A largely hydrophobic helix face and the exposed edge of a neighboring strand form the main surface that this 91-residue minibinder covers on its target, the p-hydroxybenzoate hydroxylase transcriptional activator of Acinetobacter. Every structure and effect on binding here is computed, not measured.

Target sequence: MWCYDHEVVPIARSYLPQQDNLRVSPYGMHLGNRLPAHATSTGKVLLSTLTLDDQIQWIRRYGLKRLTPYTMIDESVFLKTLKQISLSDYCLSKEEHELGVIAIAVPVLNAQAKAIAALNCMSQTNRIQESYLIDQVLPLLRNTANELRNIV

Starting binder: MDEEEKFLKKMKKIFKVMERFLKKVDKDGLAPSLYLFNDDDDDDDDEYFSVFIVRKKRDKNGLELYVKVFNKKNGFDPFEFEEKKKKKKKK

Modelled complex:
Amino acid sequence: MWCYDHEVVPIARSYLPQQDNLRVSPYGMHLGNRLPAHATSTGKVLLSTLTLDDQIQWIRRYGLKRLTPYTMIDESVFLKTLKQISLSDYCLSKEEHELGVIAIAVPVLNAQAKAIAALNCMSQTNRIQESYLIDQVLPLLRNTANELRNIV
Amino acid sequence: MDEEEKFLKKMKKIFKVMERFLKKVDKDGLAPSLYLFNDDDDDDDDEYFSVFIVRKKRDKNGLELYVKVFNKKNGFDPFEFEEKKKKKKKK
Repeated sequence: MWCYDHEVVPIARSYLPQQDNLRVSPYGMHLGNRLPAHATSTGKVLLSTLTLDDQIQWIRRYGLKRLTPYTMIDESVFLKTLKQISLSDYCLSKEEHELGVIAIAVPVLNAQAKAIAALNCMSQTNRIQESYLIDQVLPLLRNTANELRNIV
Repeated sequence: MDEEEKFLKKMKKIFKVMERFLKKVDKDGLAPSLYLFNDDDDDDDDEYFSVFIVRKKRDKNGLELYVKVFNKKNGFDPFEFEEKKKKKKKK
């Protein structure tokens, strides 16, 4: 059984020779670290694919731990957010896991319209405005997710 | 060997798609990633992976790619596989 099925693990890293030092991301990618699903755009996309009953059971089992002043910890509001994500097929998460971090995610849907992956794009609030993610990045993420569905 | 080569081919296709995405976004500071979900009761678990891909655009031709793959069954890491083929030795 995957320990991943209730958490999102950012476990991939690779790099080229140091020619991009000038653009060091202030958000580090930590191998093996678990990111709480309720406070990340990727995790909320995953949770939005569950039935309402399974979402409630997930919250009862794992809780909505506060990580920042902006983490959504009200169960009723959180479930409403998951419903909205399932209808719009994207999630924007601003500073809910870590201050200064903003991310947007879309599901990768198979032929049966089931989510088989989440495509995420993360940045800093002092570099990227929310409107840019929604207006410019989201359409490209949707196109990219469509390309990925035949690969993953 | 078939499974490893099949997986590497899949990862290369994913990287190309993600690279095209980054080229279309004319803005620095974006870190894309892909997470594979594992929510089935399938008895064959060897295909379950978590992938996190990060690239940064620079003012020249360089790209920084962050790729991490986790397989709970086999522990296969394509980054280590490519490191062995491309790098001489680290030490």

Each mutant carries swaps in the binder and is compared with the parent sequence, the best design so far.

What does G29A+L30K+L36F do, given that Gly29 hydrogen-bonds to target Ser123, Leu30 rests on target Cys121 and Ile128, and Leu36 meets target Val152? It is predicted to destabilize the complex greatly. The Ser123 bond disappears, and Lys30 replaces binder Ala31 in pairing with target Met122. Losing leucine's hydrophobic packing may matter, though no swap is isolated.

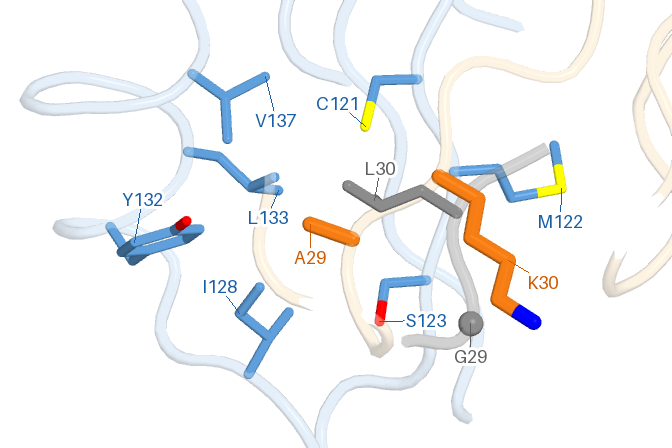
G29A+L30K near target Cys121, Ser123 and Ile128, with old side chains gray, new ones orange and target residues blue. Only one of the repeated predictions is pictured each time, with dashes for its possible hydrogen bonds; only those that persist from model to model count as bonds in the text.

Binder Lys27 lies against target Ile128 and Tyr132, Ser33 bonds to target Asn120, and Asn38 has no steady partner. How does K27R+S33K+N38D fare? Predicted stability is about unchanged, and the parent sequence stays. Arg27 keeps both contacts and Lys33 keeps the backbone pairing, suggesting that serine's extra hydrogen bond is dispensable.

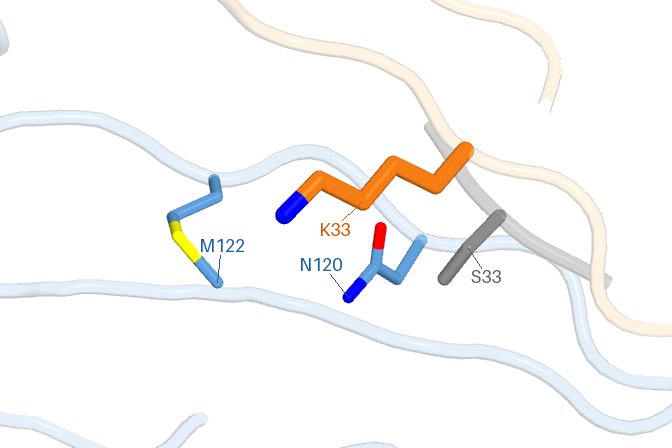
S33K beside target Asn120 and Met122.

What of Y35N+V67L+K68M, where Tyr35 touches target Thr42 and pairs with Ala118, Val67 lacks target contacts, and Lys68 meets target Leu31? The complex is predicted to be about as stable, so nothing carries forward. Met68 loses its contact, but Asn35 preserves both of tyrosine's, which apparently need no ring.

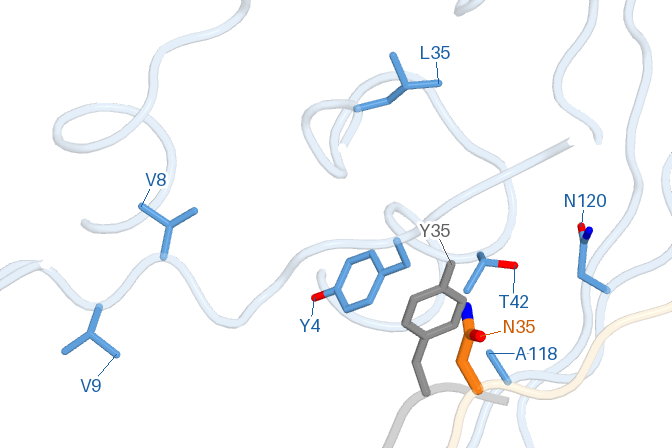
Y35N near target Thr42 and Ala118.

Binder Arg20 forms a salt bridge with target Glu147, while Pro78 and Glu80 make no lasting contact. What follows from R20K+P78I+E80H? This mutant is predicted to stabilize the complex and becomes the parent sequence. Lys20 retains the bridge, Ile78 grazes target Ala12 and Arg13, and His80 packs against target Ile11 and pairs with its backbone. Removing proline may help the binder's fourth strand pair, but the swaps share the credit.

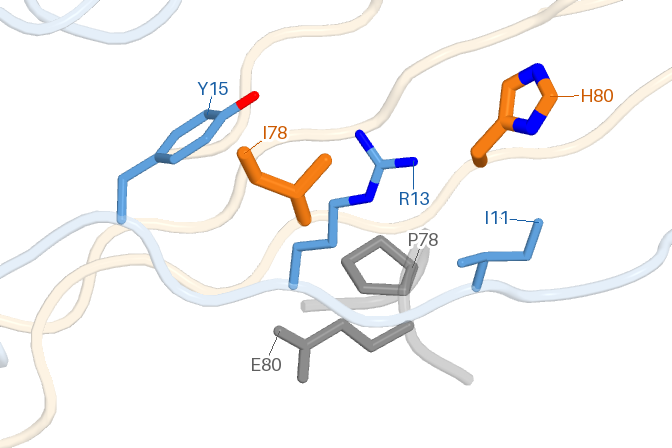
P78I+E80H near target Ile11 and Arg13, with the old binder overlaid on the new pose.

What happens with Y35P+H80N+F81L, when Tyr35 touches target Tyr27 and Thr42 and pairs with Ala118, His80 pairs with target Ile11, and Phe81 meets target Val8? Severe destabilization is predicted, and no reliable pose emerges. Proline lacks an amide hydrogen and plausibly disrupts the first strand's pairing.

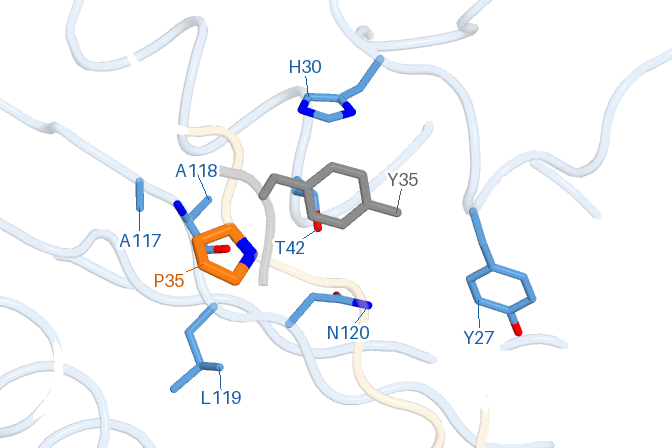
Y35P, overlaid on the parent pose, near target Thr42 and Ala118.

Binder Pro32 skims target Asn120 and Cys121, Phe79 skims target Pro10, and Phe81 leans on target Val8. What does P32R+F79Y+F81I bring? It is predicted to destabilize the complex sharply. Arg32 packs against target Cys121, but Tyr79 and Ile81 disengage, and binder His80 stops packing against target Ile11. A loosened fourth strand may be responsible.

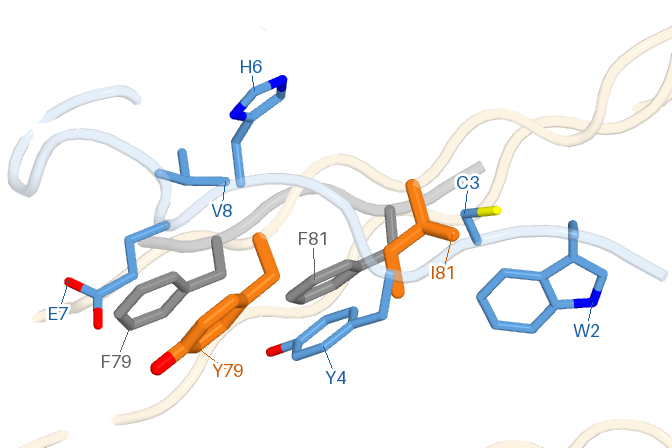
F79Y+F81I near target Tyr4 and Val8, with the old binder overlaid on the new pose.

How does I14P+V25A+F37M compare, given that Ile14 contacts target Leu148 and Val152, Val25 brushes target Tyr132 and Leu140, and Phe37 meets target Leu46 and pairs with Ile116? The prediction is a destabilized complex. Met37 keeps phenylalanine's contacts, but Pro14 trades target Leu148 for Ile151, and binder Lys20 loses its salt bridge. Proline probably distorts the helix.

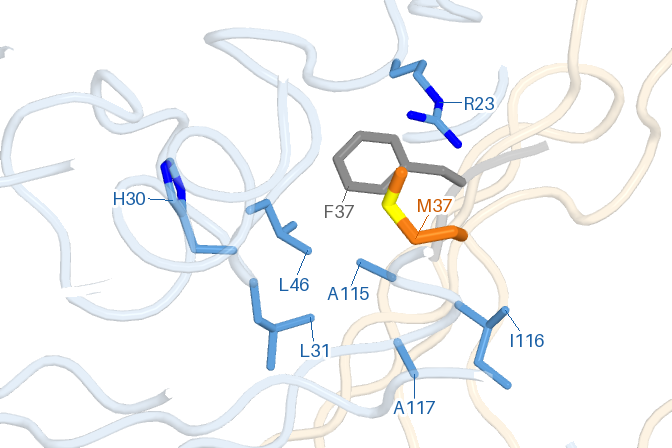
F37M beside target Leu46 and Ile116.

Binder Lys27 touches target Ile128 and Tyr132, Phe76 touches target Leu16, and Lys86 has no regular partner. Where does K27M+F76E+K86L lead? It is predicted to destabilize the complex, which adopts a different pose. Met27 holds both contacts while Glu76 holds none, so replacing a hydrophobic ring with a charge may be the cost.

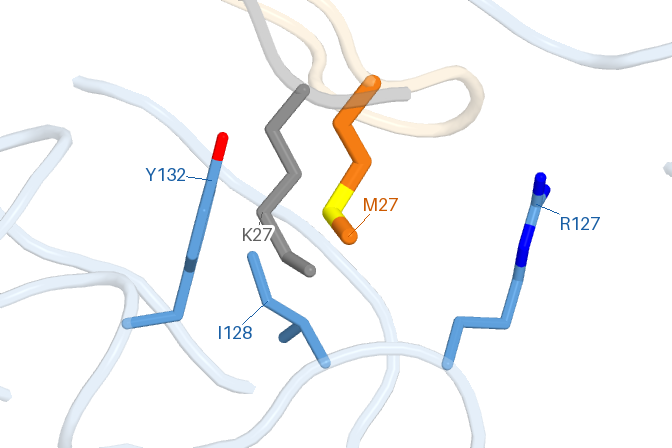
K27M beside target Ile128 and Tyr132.

What about L34N+Y35M+K85Y, where Leu34 sits against target Leu119 and Leu148, Tyr35 engages target Tyr27, Thr42 and Ala118, and Lys85 lacks steady contact? These swaps are predicted to destabilize the complex greatly, leaving no trustworthy pose. Polar asparagine is probably a poor fit between two leucines.

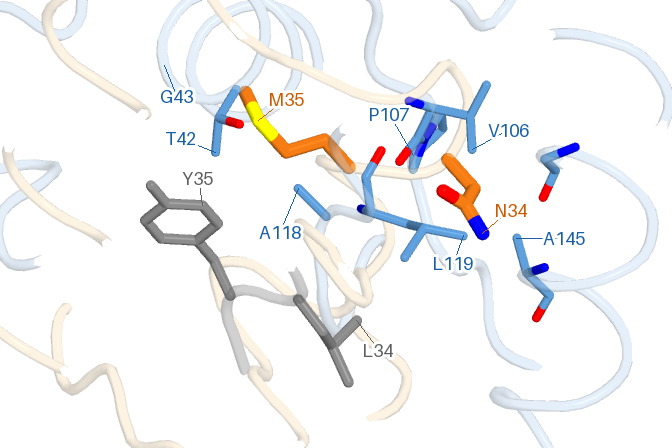
L34N+Y35M, overlaid on the parent pose, near target Thr42, Ala118 and Leu119.

Of binder Met11, Glu83 and Lys88, only Glu83 steadily touches the target, at His6. What does M11W+E83V+K88L do? Destabilization is predicted. None of the new residues engages the target, and the lost histidine contact is only a tentative explanation.

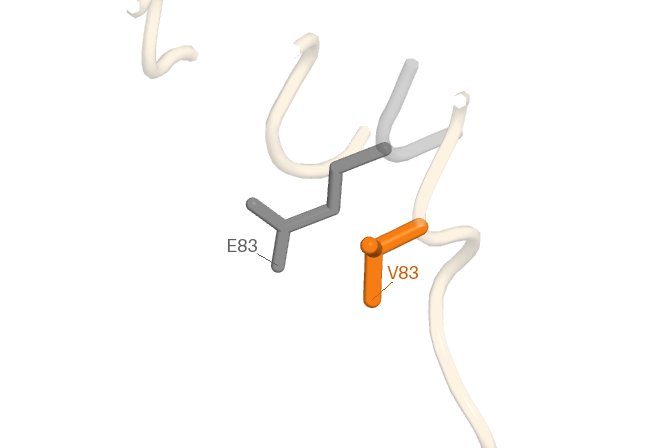
E83V, with the old binder overlaid on the new pose and no target residue near enough to draw.

How does V17L+Y35L+I78N fare, when Val17 meets target Leu148, Tyr35 engages target Tyr27, Thr42 and Ala118, and Ile78 grazes target Ala12 and Arg13? It is predicted to destabilize the complex. Leu17 adds target Glu147 and Ile151, but Leu35 keeps only its backbone pairing and Asn78 detaches. Binder Ile14 and Phe21 also shed packing, and the losses may together outweigh the gain.

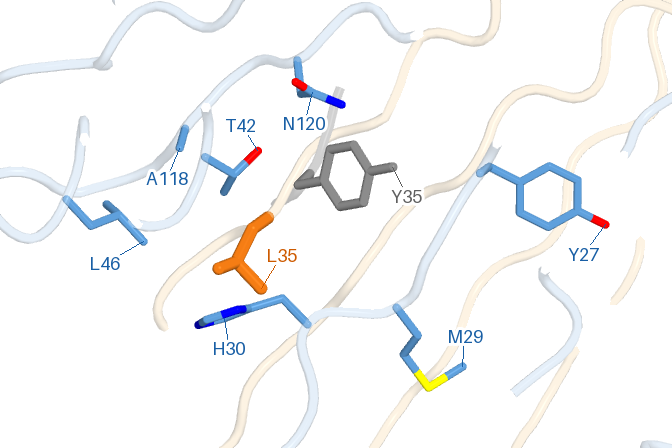
Y35L near target Tyr27, Thr42 and Ala118.

Binder Lys13 contacts target Ile151, Leu30 contacts target Cys121 and Ile128, and Val51 has no firm partner. What results from K13E+L30E+V51N? A large destabilization is predicted. Glu13 keeps its contact and Asn51 reaches target Leu31, but Glu30 shifts to target Met122, and binder Gly29 and Ala31 lose their hydrogen bonds. As with lysine, a charge at position 30 seems to unseat the loop.

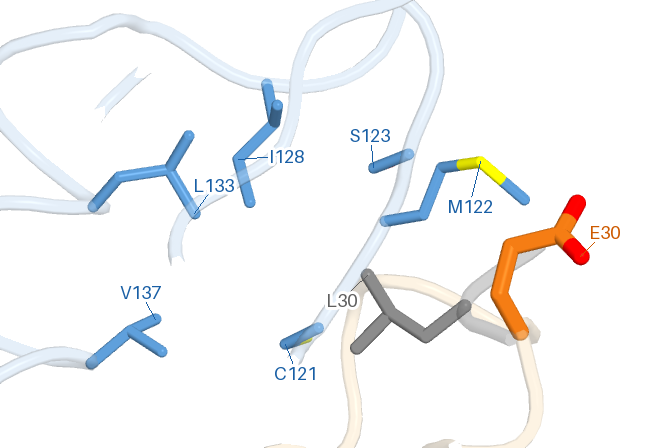
L30E near target Cys121, Met122 and Ile128.

What does M18A+F21E+L36F change, given that Met18 brushes target Leu119, Phe21 nestles among target Cys121, Val137, Leu140, Leu141 and Thr144, and Leu36 meets target Val152? The mutant is predicted to destabilize the complex strongly. Glu21 hydrogen-bonds to target Asn143 but lies near target Glu147. A vacated hydrophobic pocket and charge repulsion are likely contributors.

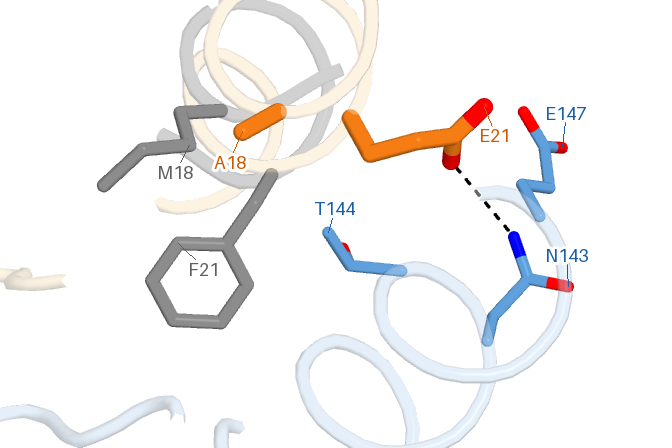
M18A+F21E near target Asn143, Thr144 and Glu147, with the old binder overlaid on the new pose.

Binder Lys13 rests on target Ile151, Phe49 skims target Gly28 and His30, and Lys85 is unengaged. What comes of K13L+F49Y+K85P? Predicted stability hardly moves, and the parent sequence remains. Leu13 keeps its contact and Tyr49 settles on target Gly28. The fourth strand gains backbone bonds but loses packing against target Ile11, perhaps an even trade.

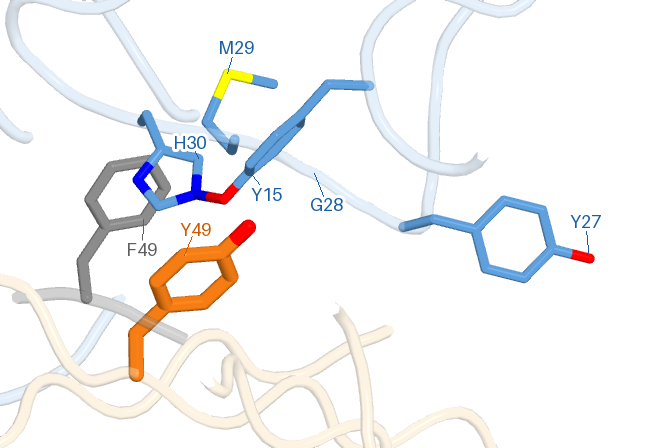
F49Y near target Gly28 and His30.

And K12S+L34E+F76V, where Lys12 grazes target Val8, Leu34 contacts target Leu119 and Leu148, and Phe76 meets target Leu16? It is predicted to destabilize the complex severely. Val76 adds a backbone bond to target Ser14, but Glu34 makes only glancing contacts. Together with the asparagine mutant, this suggests that position 34 needs a hydrophobic side chain.

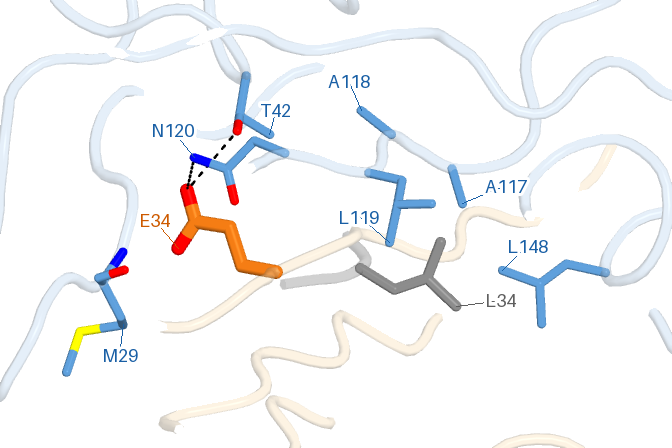
L34E near target Leu119 and Leu148.

Binder Lys12 and Met18 lightly touch target Val8 and Leu119, respectively, and Lys88 has no steady contact. How does K12R+M18A+K88A turn out? The swaps are predicted to destabilize the complex. None of the new residues holds a contact, and binder Phe21 loses target Val137. Methionine may support the packing around that ring.

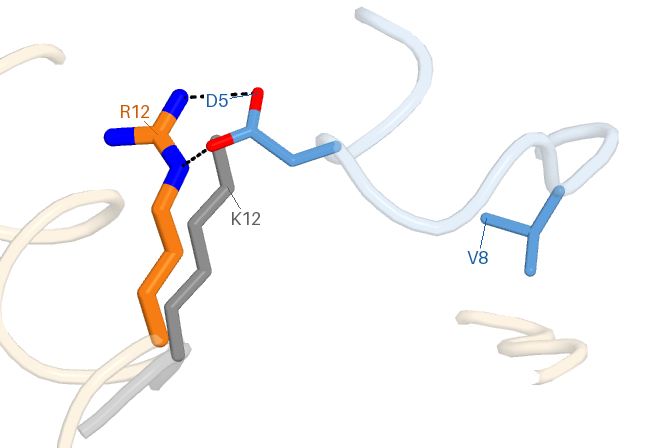
K12R near target Asp5 and Val8.

What follows from V17L+A31I+K68I, when Val17 meets target Leu148, Ala31 pairs with target Met122, and Lys68 now lacks a steady partner? This mutant is predicted to stabilize the complex and becomes the parent sequence. Leu17 spans target Glu147, Leu148 and Ile151, Ile31 keeps the pairing, and Ile68 brushes target Met29. Binder Ile78 and Phe79 gain packing against target Ile11 and Val8, respectively. Broader hydrophobic contact probably helps, though V17L also appears in a destabilizing mutant and cannot take sole credit.

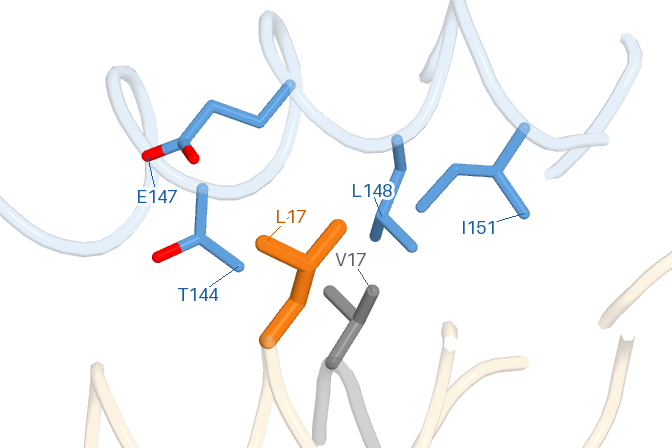
V17L beside target Glu147, Leu148 and Ile151.

The best design overall carries V17L+R20K+A31I+K68I+P78I+E80H: MDEEEKFLKKMKKIFKLMEKFLKKVDKDGLIPSLYLFNDDDDDDDDEYFSVFIVRKKRDKNGLELYVIVFNKKNGFDIFHFEEKKKKKKKK

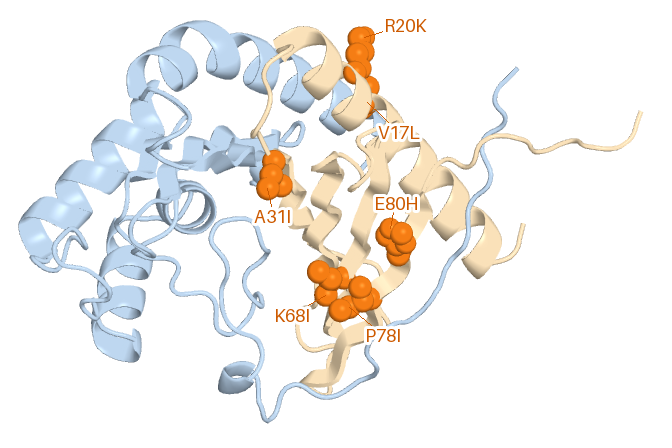
The final complex, with the target pale blue, the binder pale orange and side chains changed from the start as orange spheres.

The predictions favor a binder with a hydrophobic center: Phe21 in the pocket by target Leu140 and Leu141, Leu30 against target Cys121 and Ile128, and Leu34 between target Leu119 and Leu148. Nonpolar side chains at binder positions 14 and 17 cover more of the target helix, and a positive residue at 20 complements target Glu147.

They also favor backbone pairing, from binder positions 31, 33, 35 and 37 to the target strand spanning Ile116 to Met122, and from the fourth strand to target Ile11 and Ser14, with hydrophobic residues at binder positions 76, 78, 79 and 81. Side chains at 33 and 35 appear more negotiable. Although no swap is tested alone, the predictions argue against charge at 21 or 30, polar residues at 34, and proline at 14 or 35.